The binder covers a stretch of β-strand and the face of a neighboring helix on its target, a STAS/SEC14 domain-containing protein from Ramlibacter henchirensis. The strand offers backbone hydrogen bonds, while the helix presents both hydrophobic and charged side chains.

Target sequence: MSHTPCCLGYAGTVAYTCEIELRPDHVRAAIAGSGTVEEFISMVQWLGARSVTWRSSVLLVDLRGVETVYTFTEQLMIGRAVGVNLRHLRRHAAVVRAERITHVGEKAAQHEGSPLRVFADEKEAAAWLFETD

Starting nanobody sequence: QVQLVESGGGLVQPGGSLRLSCAASGFTISDYDIGWYRQAPGKQRELVARFFSPGIKEYADSVKGRFTISGDNAKNTVYLQMNSLKPEDTAVYYCNAQRFDFRTLKFIDDYWGQGTQVTVSS

Predicted starting complex, target first:
């Protein structure tokens, strides 16, 4: 049978959850849970399609609730997916747990033309997102 | 045949609560992105909240912390719990369903319910 994309859990559970708040000056998405790299990429694809409808082109993604630790290759795959699907945004930032910062996904996204930056602190991410100069 | 039927609207005092229901038929809500929009007289229809059955939720800033969207797959129904209602929440509330097509990476289908009136009057 066909494979169910990410956010659809087996036996009624969800691999990843995503709570999105449409704020006046940016969008905030909080992702939590665990799943395969393919499930995470499916969520990135969904966000890419949904975000074209948002009034803001500035996105903050809080990934500190993500339990899965992805390999180097998987981080490259995620970064490329972000680059392809979210490059229409003016800026987007990811907030990750400090011990998980590698910048692998950030560099891969930038090579695909996405203005992604990764932070360990949400206040720093927000400060960067709203820089005008 | 696709159908969305809203219910649960009514008159309520400021600070009160209502629960809106959107009962779907002709498709399974877990396959659709379902949301609530509202339109006050003389205003454009605006997004309130959206739910994609696998746990994706999207809220307008004006309702954060007061409204909660949820789904019940067994009843094929999406709910909007509205707490701490304000006069500015007065509007006709519409249910909408779209489907994300993973082949094209685009939203397709665009189904709407008939709407249910919510009136918050002091």
């Amino acid at each position: 049978m066909s494979h169910t994309p990410c956010c659809l859990g087996y036996a009624g559970t969800v691999a990843y959850t995503c709570e999105i708040e449409l704020r006046p000056d940016h969008v905030r998405a909080a992702i939590a849970g665990s799943g395969t790299v393919e499930e995470f990429i499916s969520m990135v694809q969904w966000l890419g399609a949904r975000s074209v409808t948002w009034r803001s082109s500035v996105l903050l993604v809080d990934l500190r609730g993500v339990e899965t630790v992805y390999t180097f290759t998987e981080q490259l795959m995620i970064g490329r997916a972000v680059g392809v699907n979210l490059r229409h945004l003016r800026r987007h930032a990811a907030v990750v747990r400090a011990e998980r910062i590698t910048h692998v996904g950030e560099k891969a996204a930038q090579h695909e033309g996405s203005p992604l930056r990764v932070f360990a602190d949400e206040k720093e991410a927000a400060a960067w997102l709203f820089e005008t100069d | 045949q696709v159908q969305l039927v809203e219910s649960g609207g009514g008159l309520v005092q400021p600070g009160g609560s209502l629960r809106l229901s959107c009962a779907a038929s002709g498709f399974t809500i877990s396959d659709y992105d379902i949301g609530w929009y509202r339109q006050a007289p003389g205003k454009q229809r605006e997004l309130v909240a959206r739910f994609f059955s696998p746990g994706i939720k999207e809220y307008a800033d004006s309702v954060k912390g007061r409204f909660t969207i949820s789904g019940d797959n067994a009843k094929n129904t999406v709910y909007l719990q509205m707490n701490s209602l304000k006069p500015e929440d007065t509007a006709v509330y519409y249910c909408n369903a779209q489907r994300f097509d993973f082949r094209t990476l685009k939203f397709i289908d665009d189904y709407w319910g008939q709407g249910t009136q919510v009136t918050v009057s002091s």

Residues are numbered sequentially along each chain, without an antibody numbering scheme. All structures and binding effects here are presumably sensible estimates from structure prediction, and none has been measured.

At the start, the nanobody's CDR2 pairs with the target strand at Cys18, Ile20 and Leu22, and CDR3 lies against the helix. Each design is compared with its parent sequence, the best one so far. Mutations are always in the binder.

The first design carries Phe107Ile in CDR3, where the phenylalanine rests against target Trp46, Ala49 and Arg50. Computed binding goes up sharply, and this becomes the parent sequence. Ile107 has no lasting contact with the target, but the binder settles differently: its Phe52 reaches target Arg50, its Phe100 reaches target Val52, and its Lys64 trades a salt bridge with target Glu21 for one with Glu19. Removing the ring may let the rest of the interface fit better.

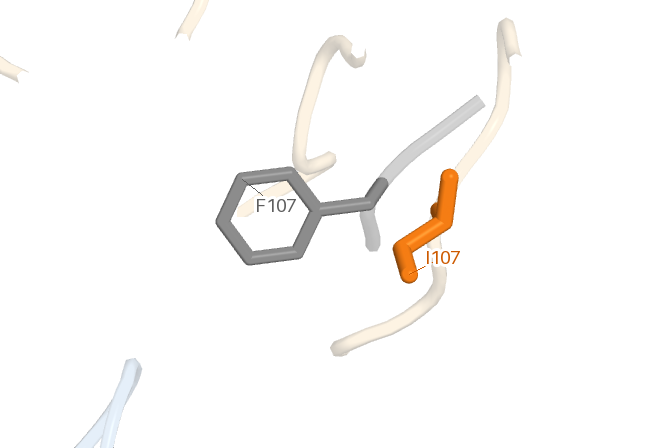
Phe107Ile, with the old binder laid onto the new pose and no target residue near enough to draw; close-ups show old side chains in gray, new ones in orange and target residues in blue. The close-ups each come from a single predicted structure, whose polar contacts are dashed; some don't hold up in repeat predictions, and the text doesn't count them.

Next come Gln98Glu and Asp110Glu, at two CDR3 positions with no steady hold on the target. The pair is computed to be favorable, and both are carried forward. Glu98 forms a salt bridge with target Arg50, which binder Asp33 also engages, while Glu110 stays off the target. Charge pairing is the likely explanation, although the two mutations are not tested separately.

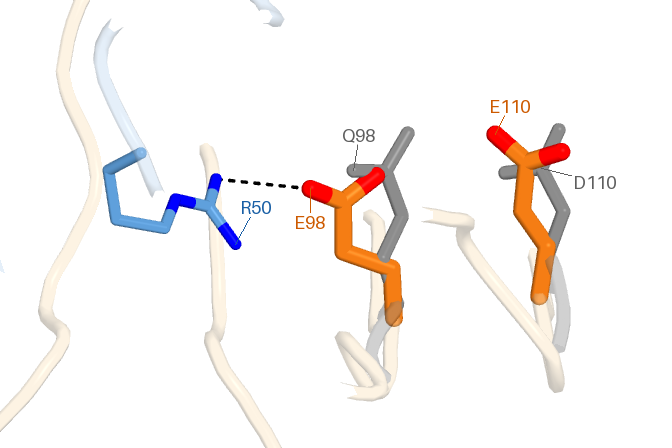
Gln98Glu and Asp110Glu, with target Arg50.

Phe52Leu and Tyr59Met replace two aromatic residues in CDR2. Phe52 leans on target Trp46 and Arg50; Tyr59 lies against target Glu19 and makes backbone hydrogen bonds to Ile20 and Leu22. Computed binding goes down steeply. Leu52 keeps the same neighbors and Met59 keeps the backbone bonds, but the pose moves, and both Met59 and binder Lys64 lose target Glu19. Flat rings may support this arrangement better than aliphatic chains.

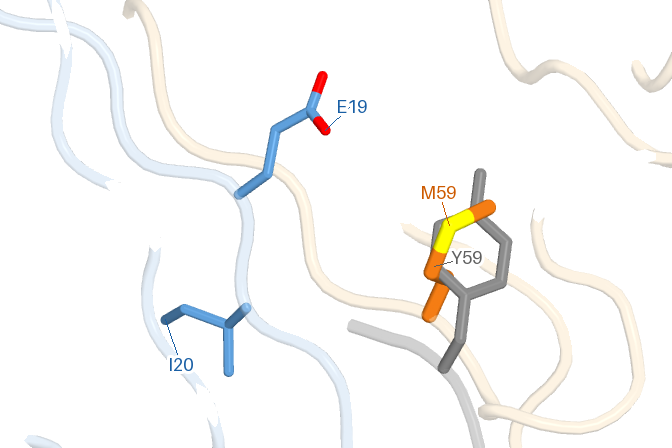
Tyr59Met, with target Glu19 and Ile20.

Another design combines Lys57Leu with Glu98Leu. In CDR2, Lys57 bonds through its backbone to target Cys18 and Ile20, while Glu98 pairs with target Arg50. The combination is computed to be strongly unfavorable, and no reliable pose emerges. Leucine cannot form the salt bridge, which is a plausible cost, but either mutation could be responsible.

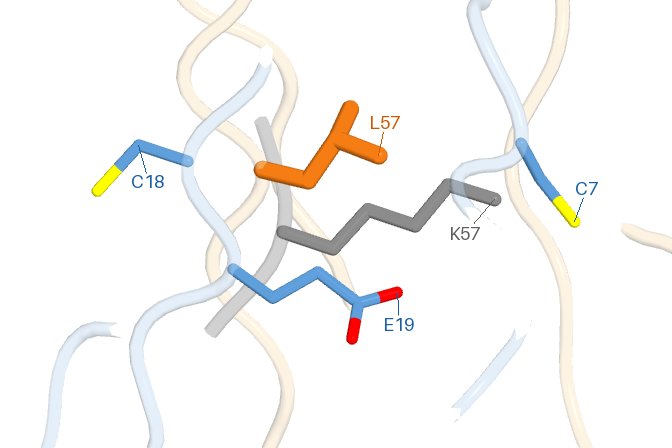
Lys57Leu, with target Cys7, Cys18 and Glu19.

Ile56Phe and Phe100Trp enlarge two hydrophobic side chains. Ile56, in CDR2, nestles among target Cys7, Cys18, Met43 and Trp46, and Phe100, in CDR3, covers target Ala49, Arg50 and Thr53. Computed binding goes far down. The binder cannot be placed with confidence, so crowding at one or both sites is only a guess.

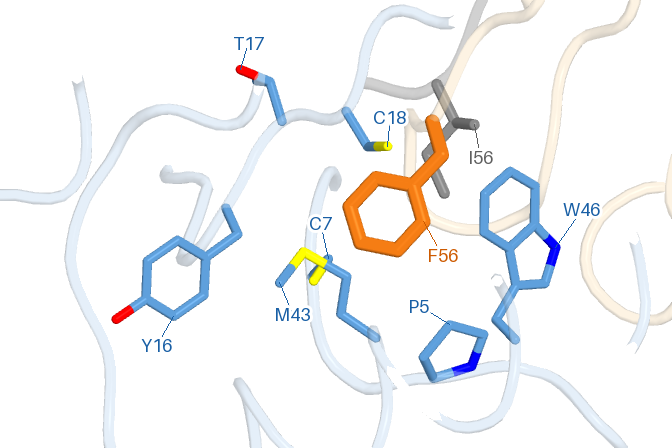
Ile56Phe, with target residues including Cys7, Cys18, Met43 and Trp46.

Phe100Tyr alone adds a hydroxyl to the ring that covers target Ala49, Arg50 and Thr53. This too is computed to be highly unfavorable, with no dependable pose. The site may lack room for the hydroxyl, or a partner to compensate for stripping water from it.

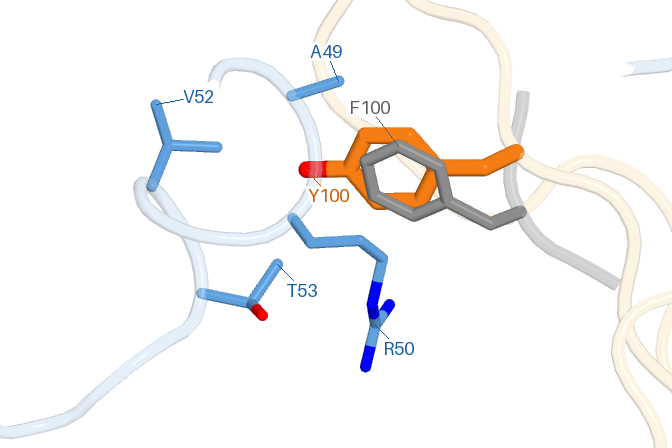
Phe100Tyr, with target Ala49, Arg50, Val52 and Thr53.

Gly55Pro arrives with Glu98Gln. The CDR2 glycine makes a backbone hydrogen bond to target Cys18, and the glutamate bridges to target Arg50. Computed binding goes down. Pro55 keeps the backbone bond and adds contact with target Cys7, Val14 and Thr17, whereas Gln98 only grazes Arg50. The lost charge pair may outweigh the added packing, though proline could also strain the loop.

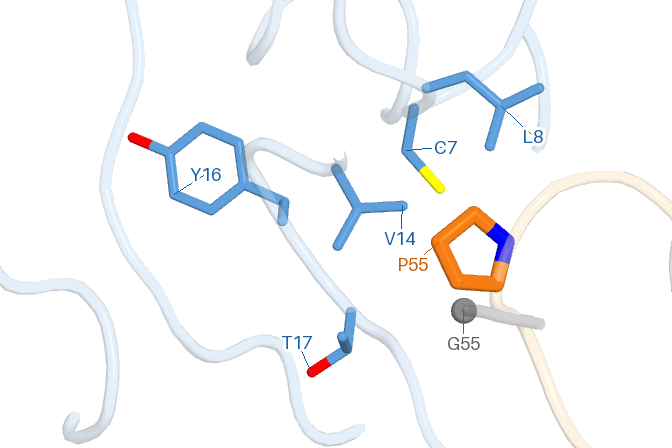
Gly55Pro, with target Cys7, Leu8, Val14, Tyr16 and Thr17.

Phe52Trp puts a larger ring where the phenylalanine meets target Trp46 and Arg50. The mutation is computed to be very unfavorable, and the binder's position becomes uncertain. The indole is perhaps too bulky for the space beside the helix.

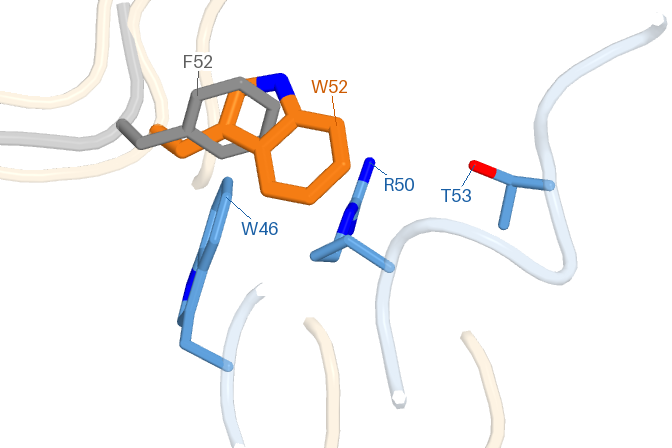
Phe52Trp laid onto the parent's pose, with target Trp46, Arg50 and Thr53.

Tyr59Glu changes the residue that lies against target Glu19 and pairs with the backbone of Ile20 and Leu22. There is a large drop in computed binding. The backbone bonds survive, but the contact with Glu19 is gone, and binder Glu58 replaces Asp33 as a partner of target Arg50. Losing the ring probably matters, and an acid near target Glu19 and Glu21 may add repulsion.

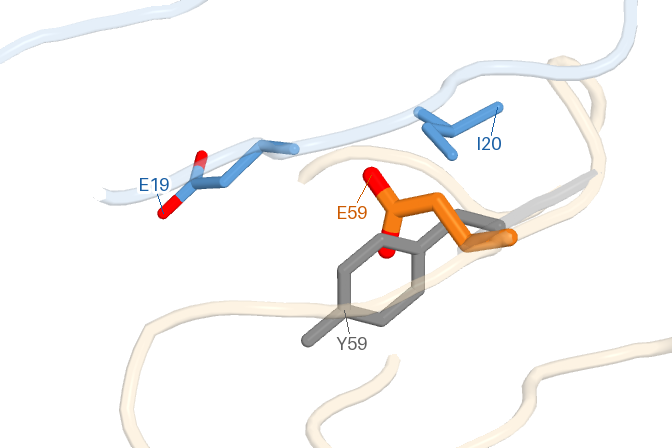
Tyr59Glu, with target Glu19 and Ile20.

Phe102Tyr and Leu105Trp both lie in CDR3. In the parent sequence, Phe102 touches target Trp46, Ala49 and Arg50, and Leu105 touches Ala49 and Val52. Together they send computed binding sharply down. Trp105 adds target Gly48 to its neighbors, but Tyr102 retains only Ala49, and binder Asp33 and Phe100 both lose target Arg50. The larger side chains seem to disturb how the loop sits on the helix.

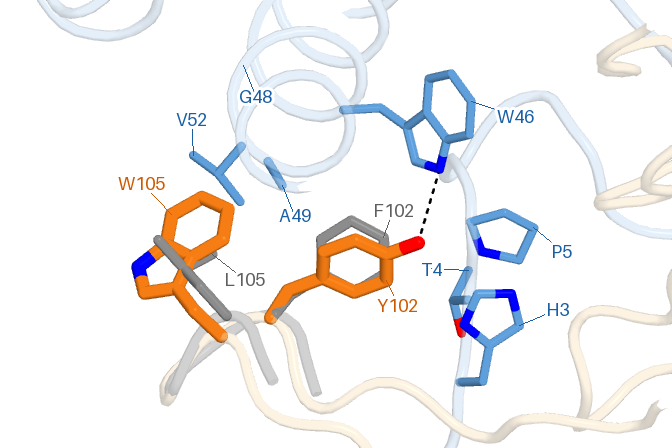
Phe102Tyr and Leu105Trp, with target residues including Trp46, Gly48, Ala49 and Val52.

Phe52Lys is paired with Tyr59Met, removing the ring against target Trp46 and Arg50 and the ring against target Glu19. The result is computed to be strongly unfavorable, and no trustworthy pose is found. Lysine would put positive charge beside the target's arginine, but the earlier design with Met59 also fared poorly, so the blame cannot be divided.

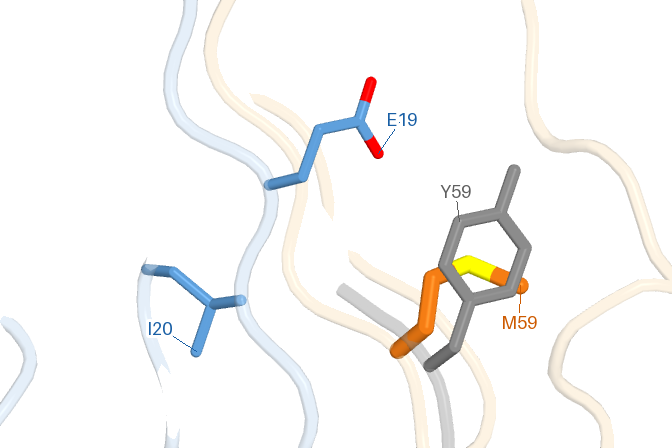
Tyr59Met, with target Glu19 and Ile20.

Phe52Trp returns with Phe102Asp. Both phenylalanines contact target Trp46 and Arg50, and Phe102 also reaches Ala49. Computed binding again goes down a long way, leaving the pose unresolved. Since Trp52 does this alone, we learn little about Asp102, except that an extra acid does not rescue the design.

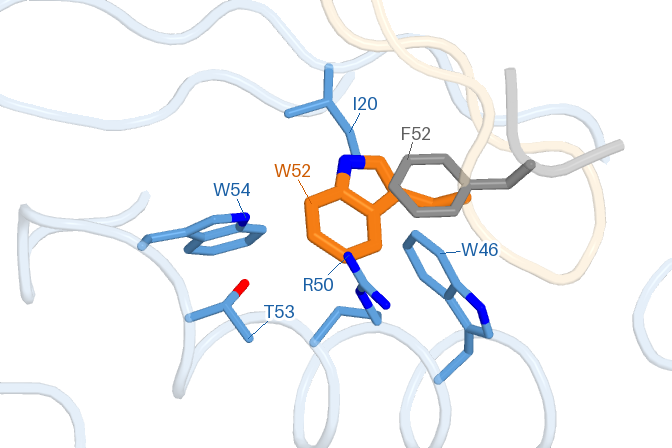
Phe52Trp laid onto the parent's pose, with target Ile20, Trp46, Arg50, Thr53 and Trp54.

Tyr59Trp and Phe100Val enlarge the ring on target Glu19 and remove the one on target Ala49, Arg50 and Thr53. The pair is computed to be heavily unfavorable. In a shifted pose, Trp59 keeps its backbone bonds but loses Glu19, as does binder Lys64, and Val100 has no lasting target contact. Valine is probably too short, and aromatic character alone may not be enough at position 59.

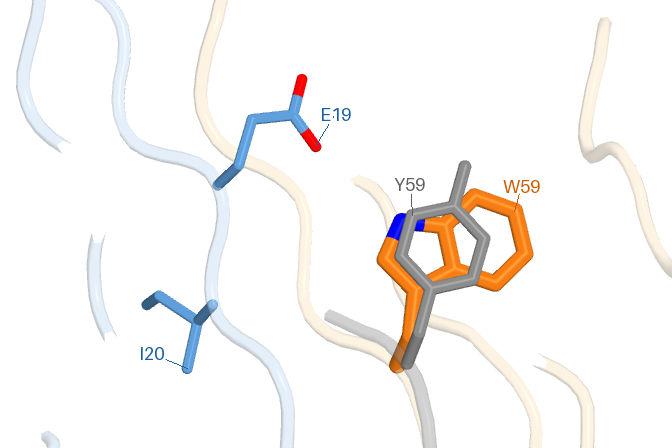
Tyr59Trp, with target Glu19 and Ile20.

Gly55Asn and Glu58Met both fall in CDR2. Gly55 has its backbone bond to target Cys18, while Glu58 lies against target Ile20 and Leu22 and hydrogen-bonds to Trp54. Computed binding goes up, making this the new parent sequence. Asn55 keeps the Cys18 bond, adds one to the backbone of target Tyr16 and touches Thr17. Met58 fits against Ile20, Leu22 and Trp54, a hydrophobic patch that plausibly suits it better than a charged residue. Either mutation, or both, may account for the gain.

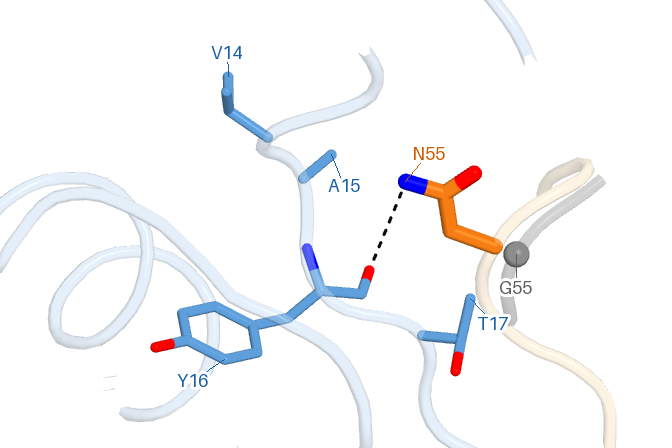
Gly55Asn, with target Val14, Ala15, Tyr16 and Thr17.

Lys57Tyr alters a residue that holds target Cys18 and Ile20 through its backbone. It is computed to be unfavorable. Tyr57 preserves those bonds and gains contact with target Pro5 and Cys6 as the pose shifts. These contacts do not explain the decline.

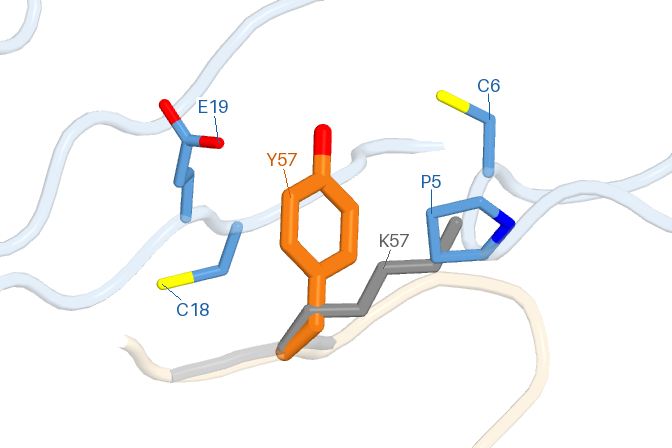
Lys57Tyr, with target Pro5, Cys6, Cys18 and Glu19.

The best design therefore carries Gly55Asn, Glu58Met, Gln98Glu, Phe107Ile and Asp110Glu. Its computed binding is far above that of the starting nanobody, and its interface is predicted with confidence.

Best sequence: QVQLVESGGGLVQPGGSLRLSCAASGFTISDYDIGWYRQAPGKQRELVARFFSPNIKMYADSVKGRFTISGDNAKNTVYLQMNSLKPEDTAVYYCNAERFDFRTLKIIDEYWGQGTQVTVSS

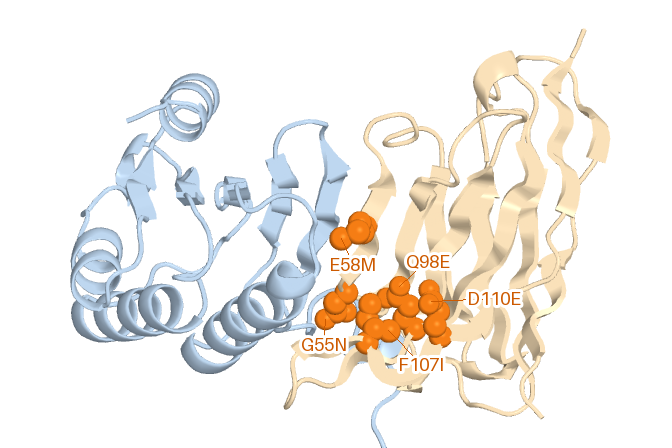
The whole complex, with the target in pale blue, the binder in pale orange and the side chains that differ from the start as orange spheres.

Against this target, the predictions favor a CDR2 that pairs backbone to backbone with Cys18, Ile20 and Leu22. Those bonds also survive in poorer designs, so side chains matter too. The preferred binder has a small polar Asn55, a compact hydrophobic Ile56, a retained Lys57 and a flexible hydrophobic Met58, with Tyr59 and framework Lys64 meeting target Glu19.

On the helix, the predictions favor phenylalanines at binder positions 52, 100 and 102, with Leu105 alongside, covering the surface from target Trp46 to Thr53. The acidic Asp33 and Glu98 complement target Arg50, and position 107 does better with isoleucine than with phenylalanine. The evidence is firmest for mutations tested alone, which argue against Trp52, Tyr57, Glu59 and Tyr100. Paired mutations also suggest avoiding extra bulk against the helix and keeping the negative charge at position 98.